# Designing a helical minibinder for a bacterial cold-shock domain

A tryptophan stands out on the target, a bacterial cold-shock domain (CSD) protein. It lies on a sheet of strands with a phenylalanine, a histidine and a tyrosine, bordered by loops and charged residues. All structures and outcomes here come from computation, with no affinity measured.

The target sequence is: MATGRIKWFNQMSGHGFIKDTYGKDVYVHYTAFEKENTNEKSLDSGTPVQFDLIETEQGPEAFNVEILKDTGT

The 80-residue binder starts as: SNVSDLLIAKLFLLIEKFAKSEKEARKAIRKAGKIISKYDDDKLIEKLFNEMIKVLEAGEKDPVEKVIAMVDNFKKEYPQ

Modelled complex:
């Protein structure tokens, strides 16, 4: 399990990148937020997250992404 | 980096439309998206992305392969 902050996430296309705590760029697809409702939650730059880091052929990818500080009720 | 969200969405959706496979689409999207993360010159990134869109809309054969090559050439032309 890893932690980081969203670098950017394009909600219209469902693609983005996380900067992990070591400065690594980690790709994220919208399906990695399966437990989150990304249509109702802002995925702004700097949003803290935790995730499973998987090394893929194309590079590191985040799975099972959870937003760490949800201020909504 | 403040690259337009609309420009990013257009590029990535066109890649998905014209890619030969989901694997090719994902490869191109990851390479292009990483440029946004690695470079700070938003005008230069948007110029690259607009050029990619022109390639994708031109109706050429295998345009996503060309887009991948454009990212690789950009990295050589503008080393970080």
């Amino acid at each position: 399990m890893a932690t980081g902050r969203i670098k950017w996430f394009n909600q219209m296309s469902g693609h983005g990148f996380i900067k992990d705590t070591y400065g690594k760029d980690v790709y994220v697809h919208y399906t990695a937020f399966e437990k989150e409702n990304t249509n109702e939650k802002s995925l702004d730059s700097g949003t803290p997250v935790q995730f499973d880091l998987i090394e893929t052929e194309q590079g590191p990818e985040a799975f099972n992404v959870e937003i760490l500080k949800d201020t909504g009720t | 980096s403040n690259v337009s969200d609309l420009l990013i969405a257009k590029l990535f959706l066109l890649i998905e439309k014209f890619a030969k496979s989901e694997k090719e689409a994902r490869k191109a999207i990851r390479k292009a998206g990483k440029i946004i993360s690695k470079y700070d010159d938003d005008k230069l990134i948007e110029k690259l992305f607009n050029e990619m869109i022109k390639v994708l809309e031109a109706g050429e054969k295998d345009p996503v392969e060309k887009v991948i090559a454009m990212v690789d050439n950009f990295k050589k032309e503008y080393p970080q």

Initially, binder helix 1 lies along the target's Trp8, Asn10, Met12, Ser13 and His15. Helix 2 runs from the target's Glu57–Glu61 stretch, across Tyr27 and Phe17, to Trp8 and Asp25. Each design adds two binder mutations to the best design so far and is compared with it.

## Beside the target's His15

Lys23→Arg with Ile29→Arg is worth a look, because the pair is predicted to impair binding. Both lie in helix 2, where Lys23 forms a salt bridge with the target's Glu57 and Ile29 rests against its His15. The mutant cannot be placed reliably on the target. Position 23 keeps its charge, so the likelier problem is a long, charged arginine replacing a compact hydrophobic contact. Neither mutation is kept.

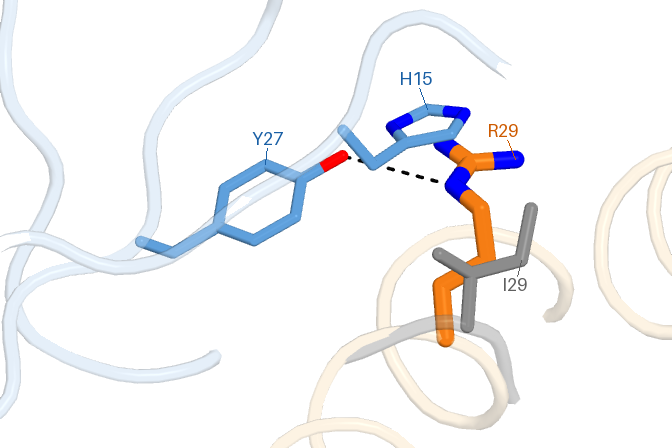
Binder Ile29→Arg near target His15 and Tyr27, with the old side chain gray, the new one orange and target residues blue. Throughout, dashed lines are the polar contacts of just the one model drawn; the text goes by what most predictions agree on, which may be fewer bonds.

Probably, Phe12→Leu with Ile29→Leu leaves the binder holding the target far less tightly, going by the prediction. Phe12, in helix 1, nestles against the target's Trp8, Ser13 and His15, with Ile29 also meeting His15. No dependable complex emerges with the leucines. Both positions stay hydrophobic, which suggests that shape matters, whether the flat ring, the branching of isoleucine or both. The starting design stays.

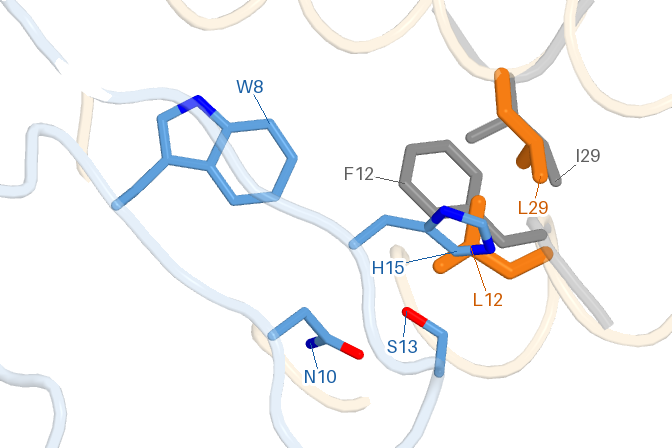
Phe12→Leu and Ile29→Leu, laid onto the earlier pose, with target Trp8, Asn10, Ser13 and His15.

## The target's Glu57–Glu61 stretch and the helix 1 contacts

Were the binder to take on Leu13→Lys and Lys23→Arg, the predicted result would be an improvement in binding. Position 13, in helix 1, makes no lasting target contact with either side chain. Arg23 keeps the salt bridge to the target's Glu57 and adds a backbone hydrogen bond with its Gln58. Elsewhere, binder Ser37 loses a backbone hydrogen bond with target Lys7, and binder Lys38 its salt bridge to target Asp25. The new bond may help, but the gain belongs to the pair. Both mutations carry forward into the best design so far.

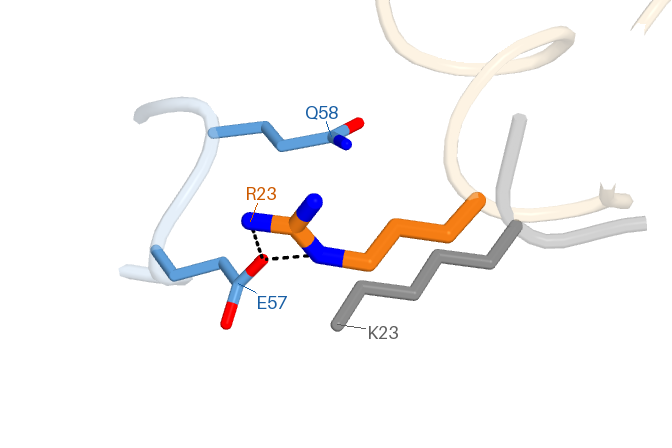
Lys23→Arg beside target Glu57 and Gln58.

Arg23→Lys with Arg30→Met merits attention, because it makes little difference to predicted binding. Lys23 retains only the salt bridge. Arg30, in helix 2, leans on the target's Tyr27 and Gln58, hydrogen-bonds to the backbone of Gly59 and Pro60, and pairs with Glu61. Methionine gives up those polar links but lies against Tyr27, Gln58 and Gly59, so covering this surface may be enough. The pair is not adopted.

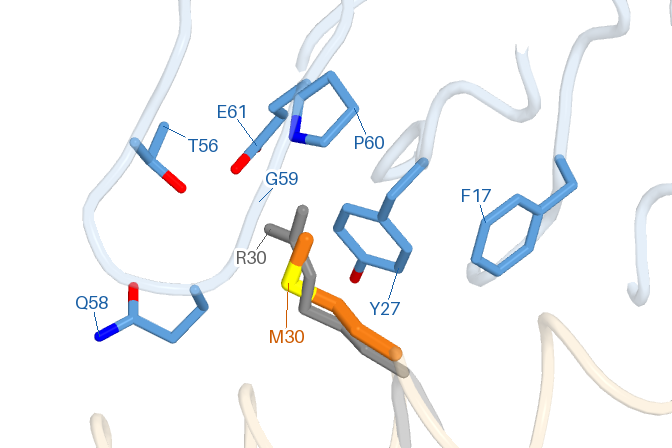
Arg30→Met among target Tyr27, Gln58, Gly59, Pro60 and Glu61.

With Phe12→Gln and Arg30→Val, the binder is expected to hold the target much less tightly, and its position becomes uncertain. Glutamine removes the ring that meets the target's Trp8 and His15. Valine is shorter than arginine or methionine and less comfortable in a helix, so it may fail to cover the target's Tyr27. Either could explain the loss, and both are dropped.

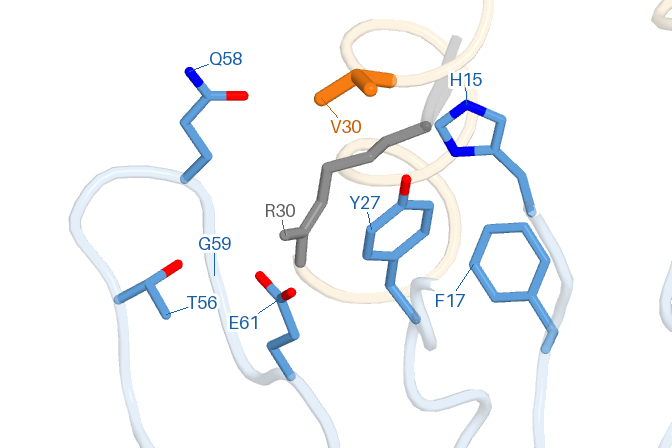
Arg30→Val with target Phe17, Tyr27, Gln58 and Glu61.

Taking on Leu6→Glu and Arg30→Met would bring essentially no change in predicted binding. At position 6, in helix 1, glutamate touches the target's Met12 as leucine does. Met30 again trades polar links for nonpolar contact, while binder Lys38 regains its salt bridge to target Asp25. This second result with methionine suggests that the charge at position 30 is dispensable. The best design so far stands.

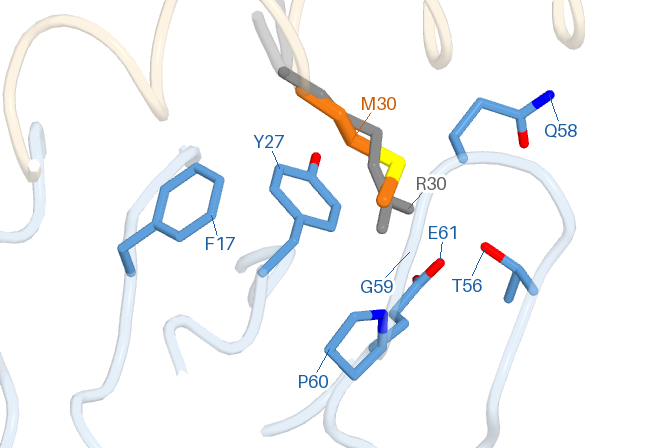
Arg30→Met facing target Tyr27 and the Gln58–Glu61 segment.

Ile8→Val with Arg23→Asp is worth a look, because it hardly moves predicted binding. The smaller valine, in helix 1, still meets the target's Asn10. Asp23 loses the links to the target's Glu57 and Gln58, as one might expect of a short acid near a glutamate, while the binder's Lys38 bridge reappears. Tolerance of a charge reversal cautions against crediting Arg23 alone for the earlier gain. Neither mutation is retained.

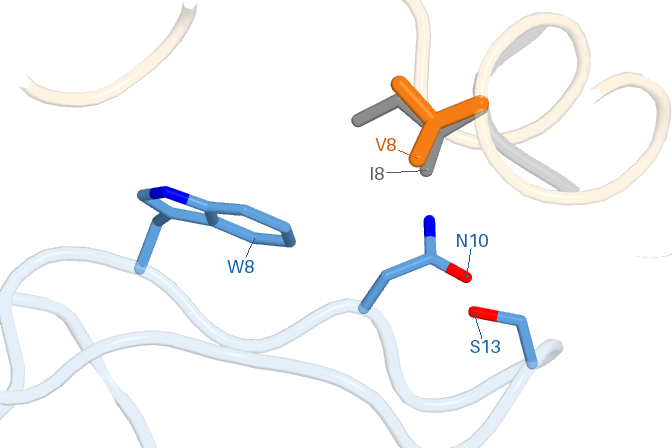
Ile8→Val near target Trp8, Asn10 and Ser13.

Probably, Ile8→Val with Arg26→Trp leaves the binder attached less tightly, according to the model. Val8 again keeps its contact with the target's Asn10. Arg26, in helix 2, touches the target's His29 and forms a salt bridge with Glu61; tryptophan lies against Tyr27 and His29 but cannot pair with the acid. Since Val8 was tolerated before, the lost charge or added bulk at 26 is the likelier cause. The pair is set aside.

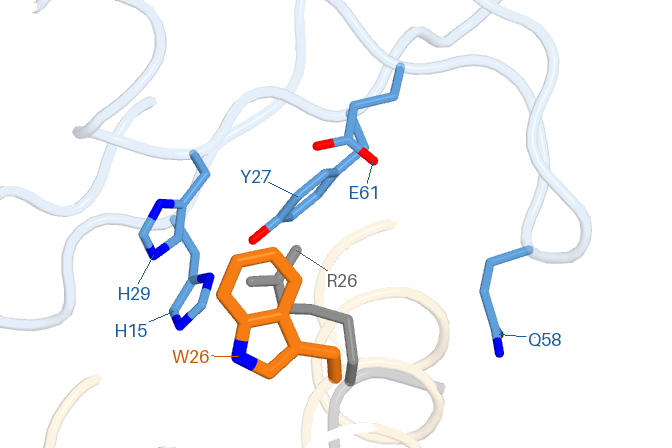
Arg26→Trp with target Tyr27, His29 and Glu61.

Were the binder to take on Leu6→Phe and Glu16→Gly, the result would be a large predicted loss of binding. Before mutation, Leu6 meets the target's Met12, and Glu16 only grazes its His15. Afterward, no trustworthy arrangement is found. Such modest contacts explain little, though glycine could loosen helix 1. Both mutations are discarded.

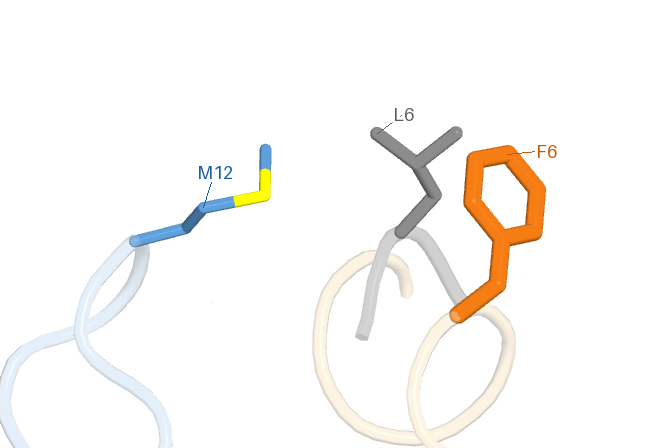
Leu6→Phe next to target Met12.

Glu16→Asp with Arg26→Ala deserves a look, because it sharply impairs predicted binding. The model no longer settles on a complex. Alanine cannot make Arg26's salt bridge to the target's Glu61, while aspartate keeps the charge near the target's His15 but shortens the reach and suits a helix less well. The result fits a role for Arg26 without isolating it, and neither change is kept.

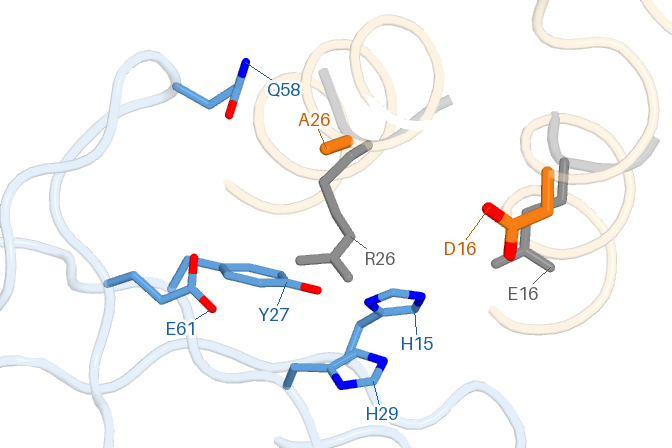
Arg26→Ala and Glu16→Asp with target His15, Tyr27, His29 and Glu61.

## Across the target's aromatic face

Ala9→Asp with Gly33→Asn probably leaves the binder holding the target less tightly, as modelled. Ala9, in helix 1, touches the target's Met12; aspartate keeps that contact and adds a hydrogen bond to Asn10. Gly33, in helix 2, has a backbone hydrogen bond with the target's Trp8; asparagine hydrogen-bonds to Lys7, Trp8 and Asp25 and presses against Trp8 and Phe17. However, binder Asp5 and Ile8 lose target Asn10, and binder Phe12 loses target Ser13. The larger side chains may gain their contacts by displacing helix 1. The pair is not carried forward.

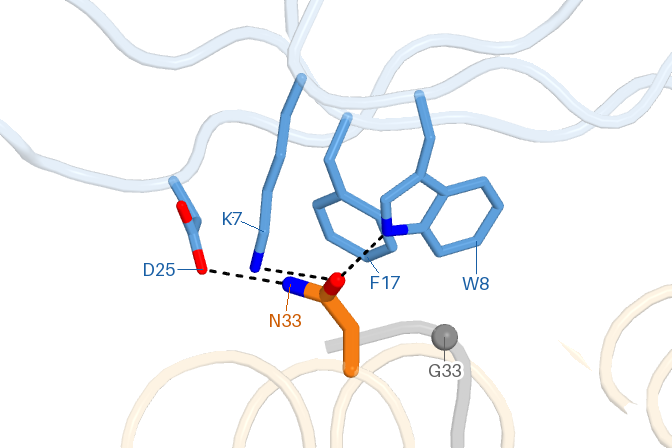
Gly33→Asn among target Lys7, Trp8, Phe17 and Asp25.

Adopting Lys27→Tyr and Ser37→Lys would cause a steep fall in predicted binding. In helix 2, Lys27 merely brushes the target's Gln58, whereas Ser37 sits against its Phe17 and hydrogen-bonds to Asp25. The mutant has no reliable placement. Lysine at 37 may be too long for the space and would bring positive charge near the target's Lys7, though Tyr27 on the binder could also contribute. Both are dropped.

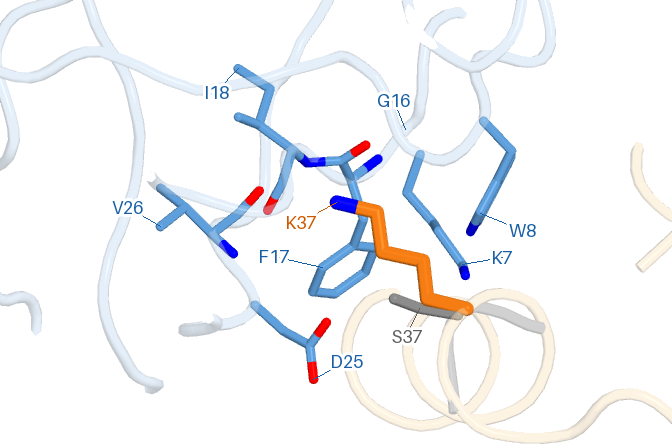
Ser37→Lys, laid onto the earlier pose, with target Lys7, Trp8, Phe17 and Asp25.

Glu16→Phe with Arg30→Lys is worth examining, because it is predicted to impair binding severely. How the mutant would sit is unclear. Lysine preserves the charge that pairs with the target's Glu61, and even methionine was tolerated at 30. Suspicion therefore leans toward the bulky ring at 16, although glutamate's faint contact with the target's His15 hardly accounts for so large a loss. Neither mutation stays.

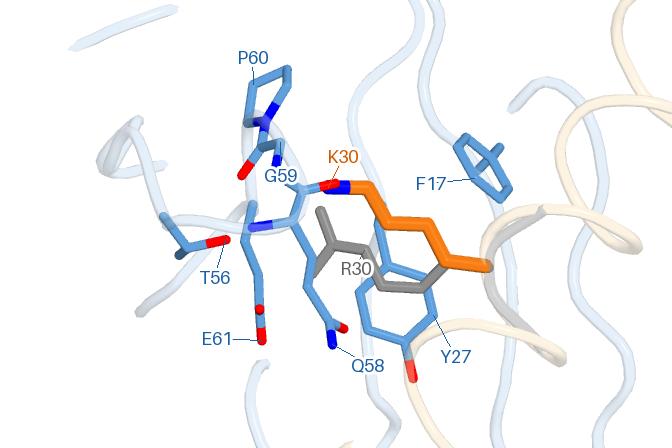
Arg30→Lys, laid onto the earlier pose, with target Tyr27, Gln58, Gly59 and Glu61.

Probably, Leu6→Lys with Ala9→Arg leaves the modelled binder less tightly bound. Leu6 and Ala9 both touch the target's Met12. After mutation the binder sits differently, with Lys6 making no consistent contact and Arg9 lying against the target's Trp8. Arginine may be too large for the place alanine occupies, which would agree with the aspartate result, though neither was tested alone. The best design so far is unchanged.

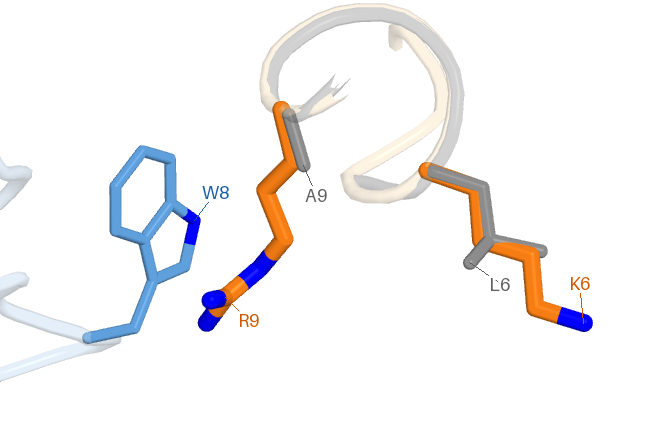
Ala9→Arg and Leu6→Lys with target Trp8, the old binder laid onto the new pose.

Were the binder to take on Glu16→Arg and Ser37→Tyr, predicted binding would drop greatly. No convincing complex forms in the model. Arginine reverses the charge beside the target's His15, and tyrosine puts a large ring where serine fits against the target's Phe17 and Asp25. Crowding at 37 is plausible, but every substitution at 16 has also accompanied a large loss. The pair is left behind.

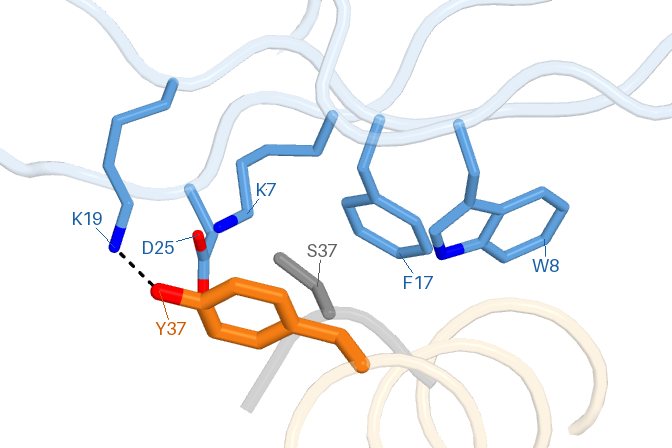
Ser37→Tyr with target Lys7, Trp8, Phe17 and Asp25.

Phe12→Glu with Gly33→Tyr rewards a look, because it greatly weakens predicted binding. Again the binder's position cannot be established. Glutamate replaces the ring beside the target's Trp8 with a charge, while tyrosine adds bulk where glycine lets helix 2 approach that same tryptophan. Either could spoil the fit, and neither is kept.

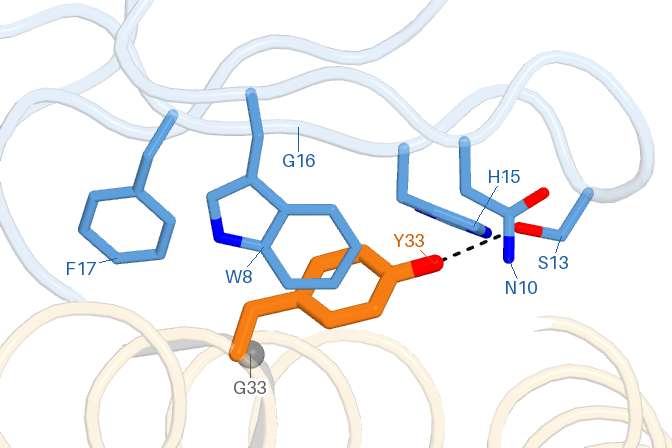
Gly33→Tyr near target Trp8, His15 and Phe17.

Leu6→Tyr with Arg30→His probably leaves the binder holding on about as tightly, by prediction. Tyr6 makes only glancing contact with the target's Met12. His30 loses the salt bridge to the target's Glu61 but still covers Tyr27 and Gln58, and hydrogen-bonds to the Gln58 backbone. Binder Arg26 shifts from target His29 to Gln58, and binder Lys38 regains target Asp25. Coverage again seems sufficient at 30, but the pair is not adopted.

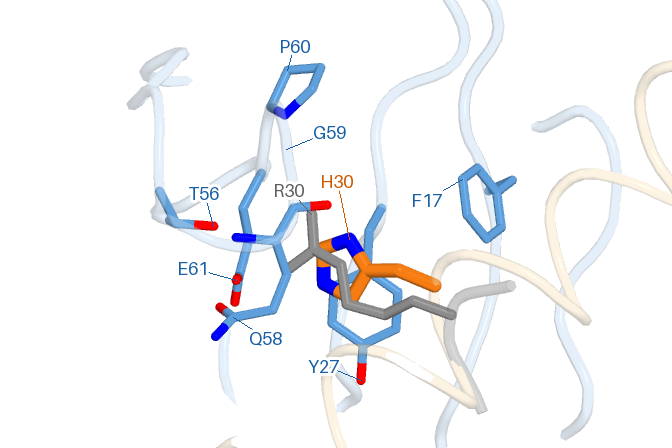
Arg30→His with target Tyr27, Gln58 and Glu61.

Were the binder to take on Ser37→Asn and Lys47→Glu, the result would be a large improvement in predicted binding. Where serine touches the target's Phe17 and hydrogen-bonds to Asp25, asparagine fits against Lys7, Phe17 and Asp25, hydrogen-bonds to Trp8 and makes a backbone hydrogen bond with Lys7. Its compact amide, both donor and acceptor, appears well suited to this mixed polar and aromatic patch. Position 47, in helix 3, has no persistent target contact before or after. Asn37 is thus the more evident explanation, although an indirect effect of Glu47 remains possible. Both mutations are kept.

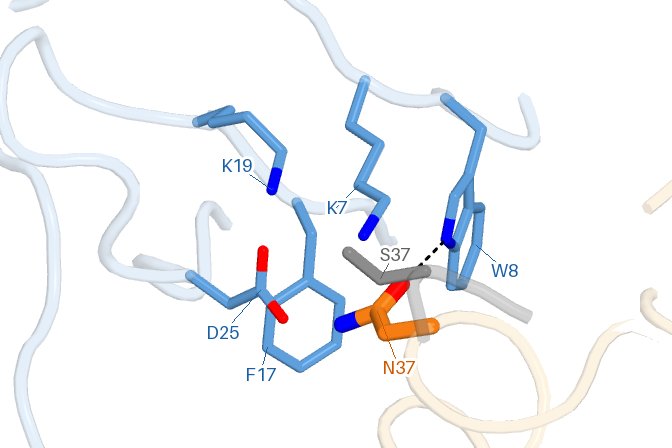
Ser37→Asn among target Lys7, Trp8, Phe17 and Asp25.

## What the target wants from a binder

The best design overall carries Leu13→Lys, Lys23→Arg, Ser37→Asn and Lys47→Glu. It is predicted to bind far better than the start, with a confidently modelled interface.

Its sequence is: SNVSDLLIAKLFKLIEKFAKSEREARKAIRKAGKIINKYDDDKLIEELFNEMIKVLEAGEKDPVEKVIAMVDNFKKEYPQ

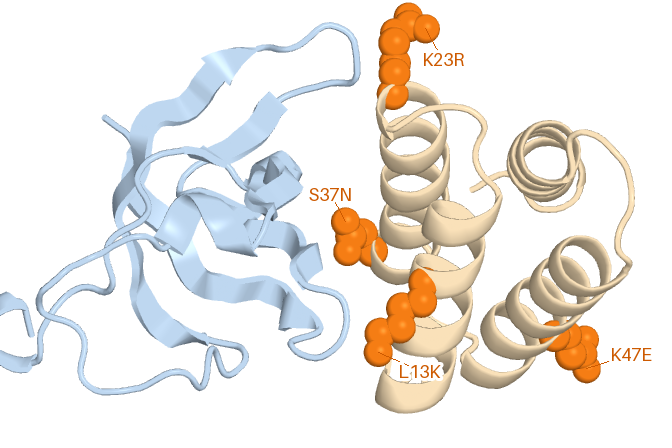
The whole final complex, with the target pale blue, the binder pale orange and side chains that differ from the start as orange spheres.

Because mutations came in pairs, preferences at single positions are inferences. The predictions favor a close fit to the target's aromatic face: binder Phe12 against Trp8 and His15, Ile29 against His15, and a compact polar Asn37 beside Lys7, Trp8, Phe17 and Asp25. They also favor small residues at binder positions 9 and 33, and keeping Glu16, whose hydrogen bond to the target's His15 appears in the starting and final models.

Toward the target's Glu61, the predictions favor binder Arg26. Binder position 30 seems to need a side chain that covers the target's Tyr27 and Gln58, with arginine, methionine and histidine all serving. Binder positions 6, 8 and 23 allow some variation.

The changes to avoid, on these predictions, are removing the ring at 12, adding bulk at 9 or 33, placing long or large side chains at 37, and gaining local contacts at the cost of helix 1's hold on the target.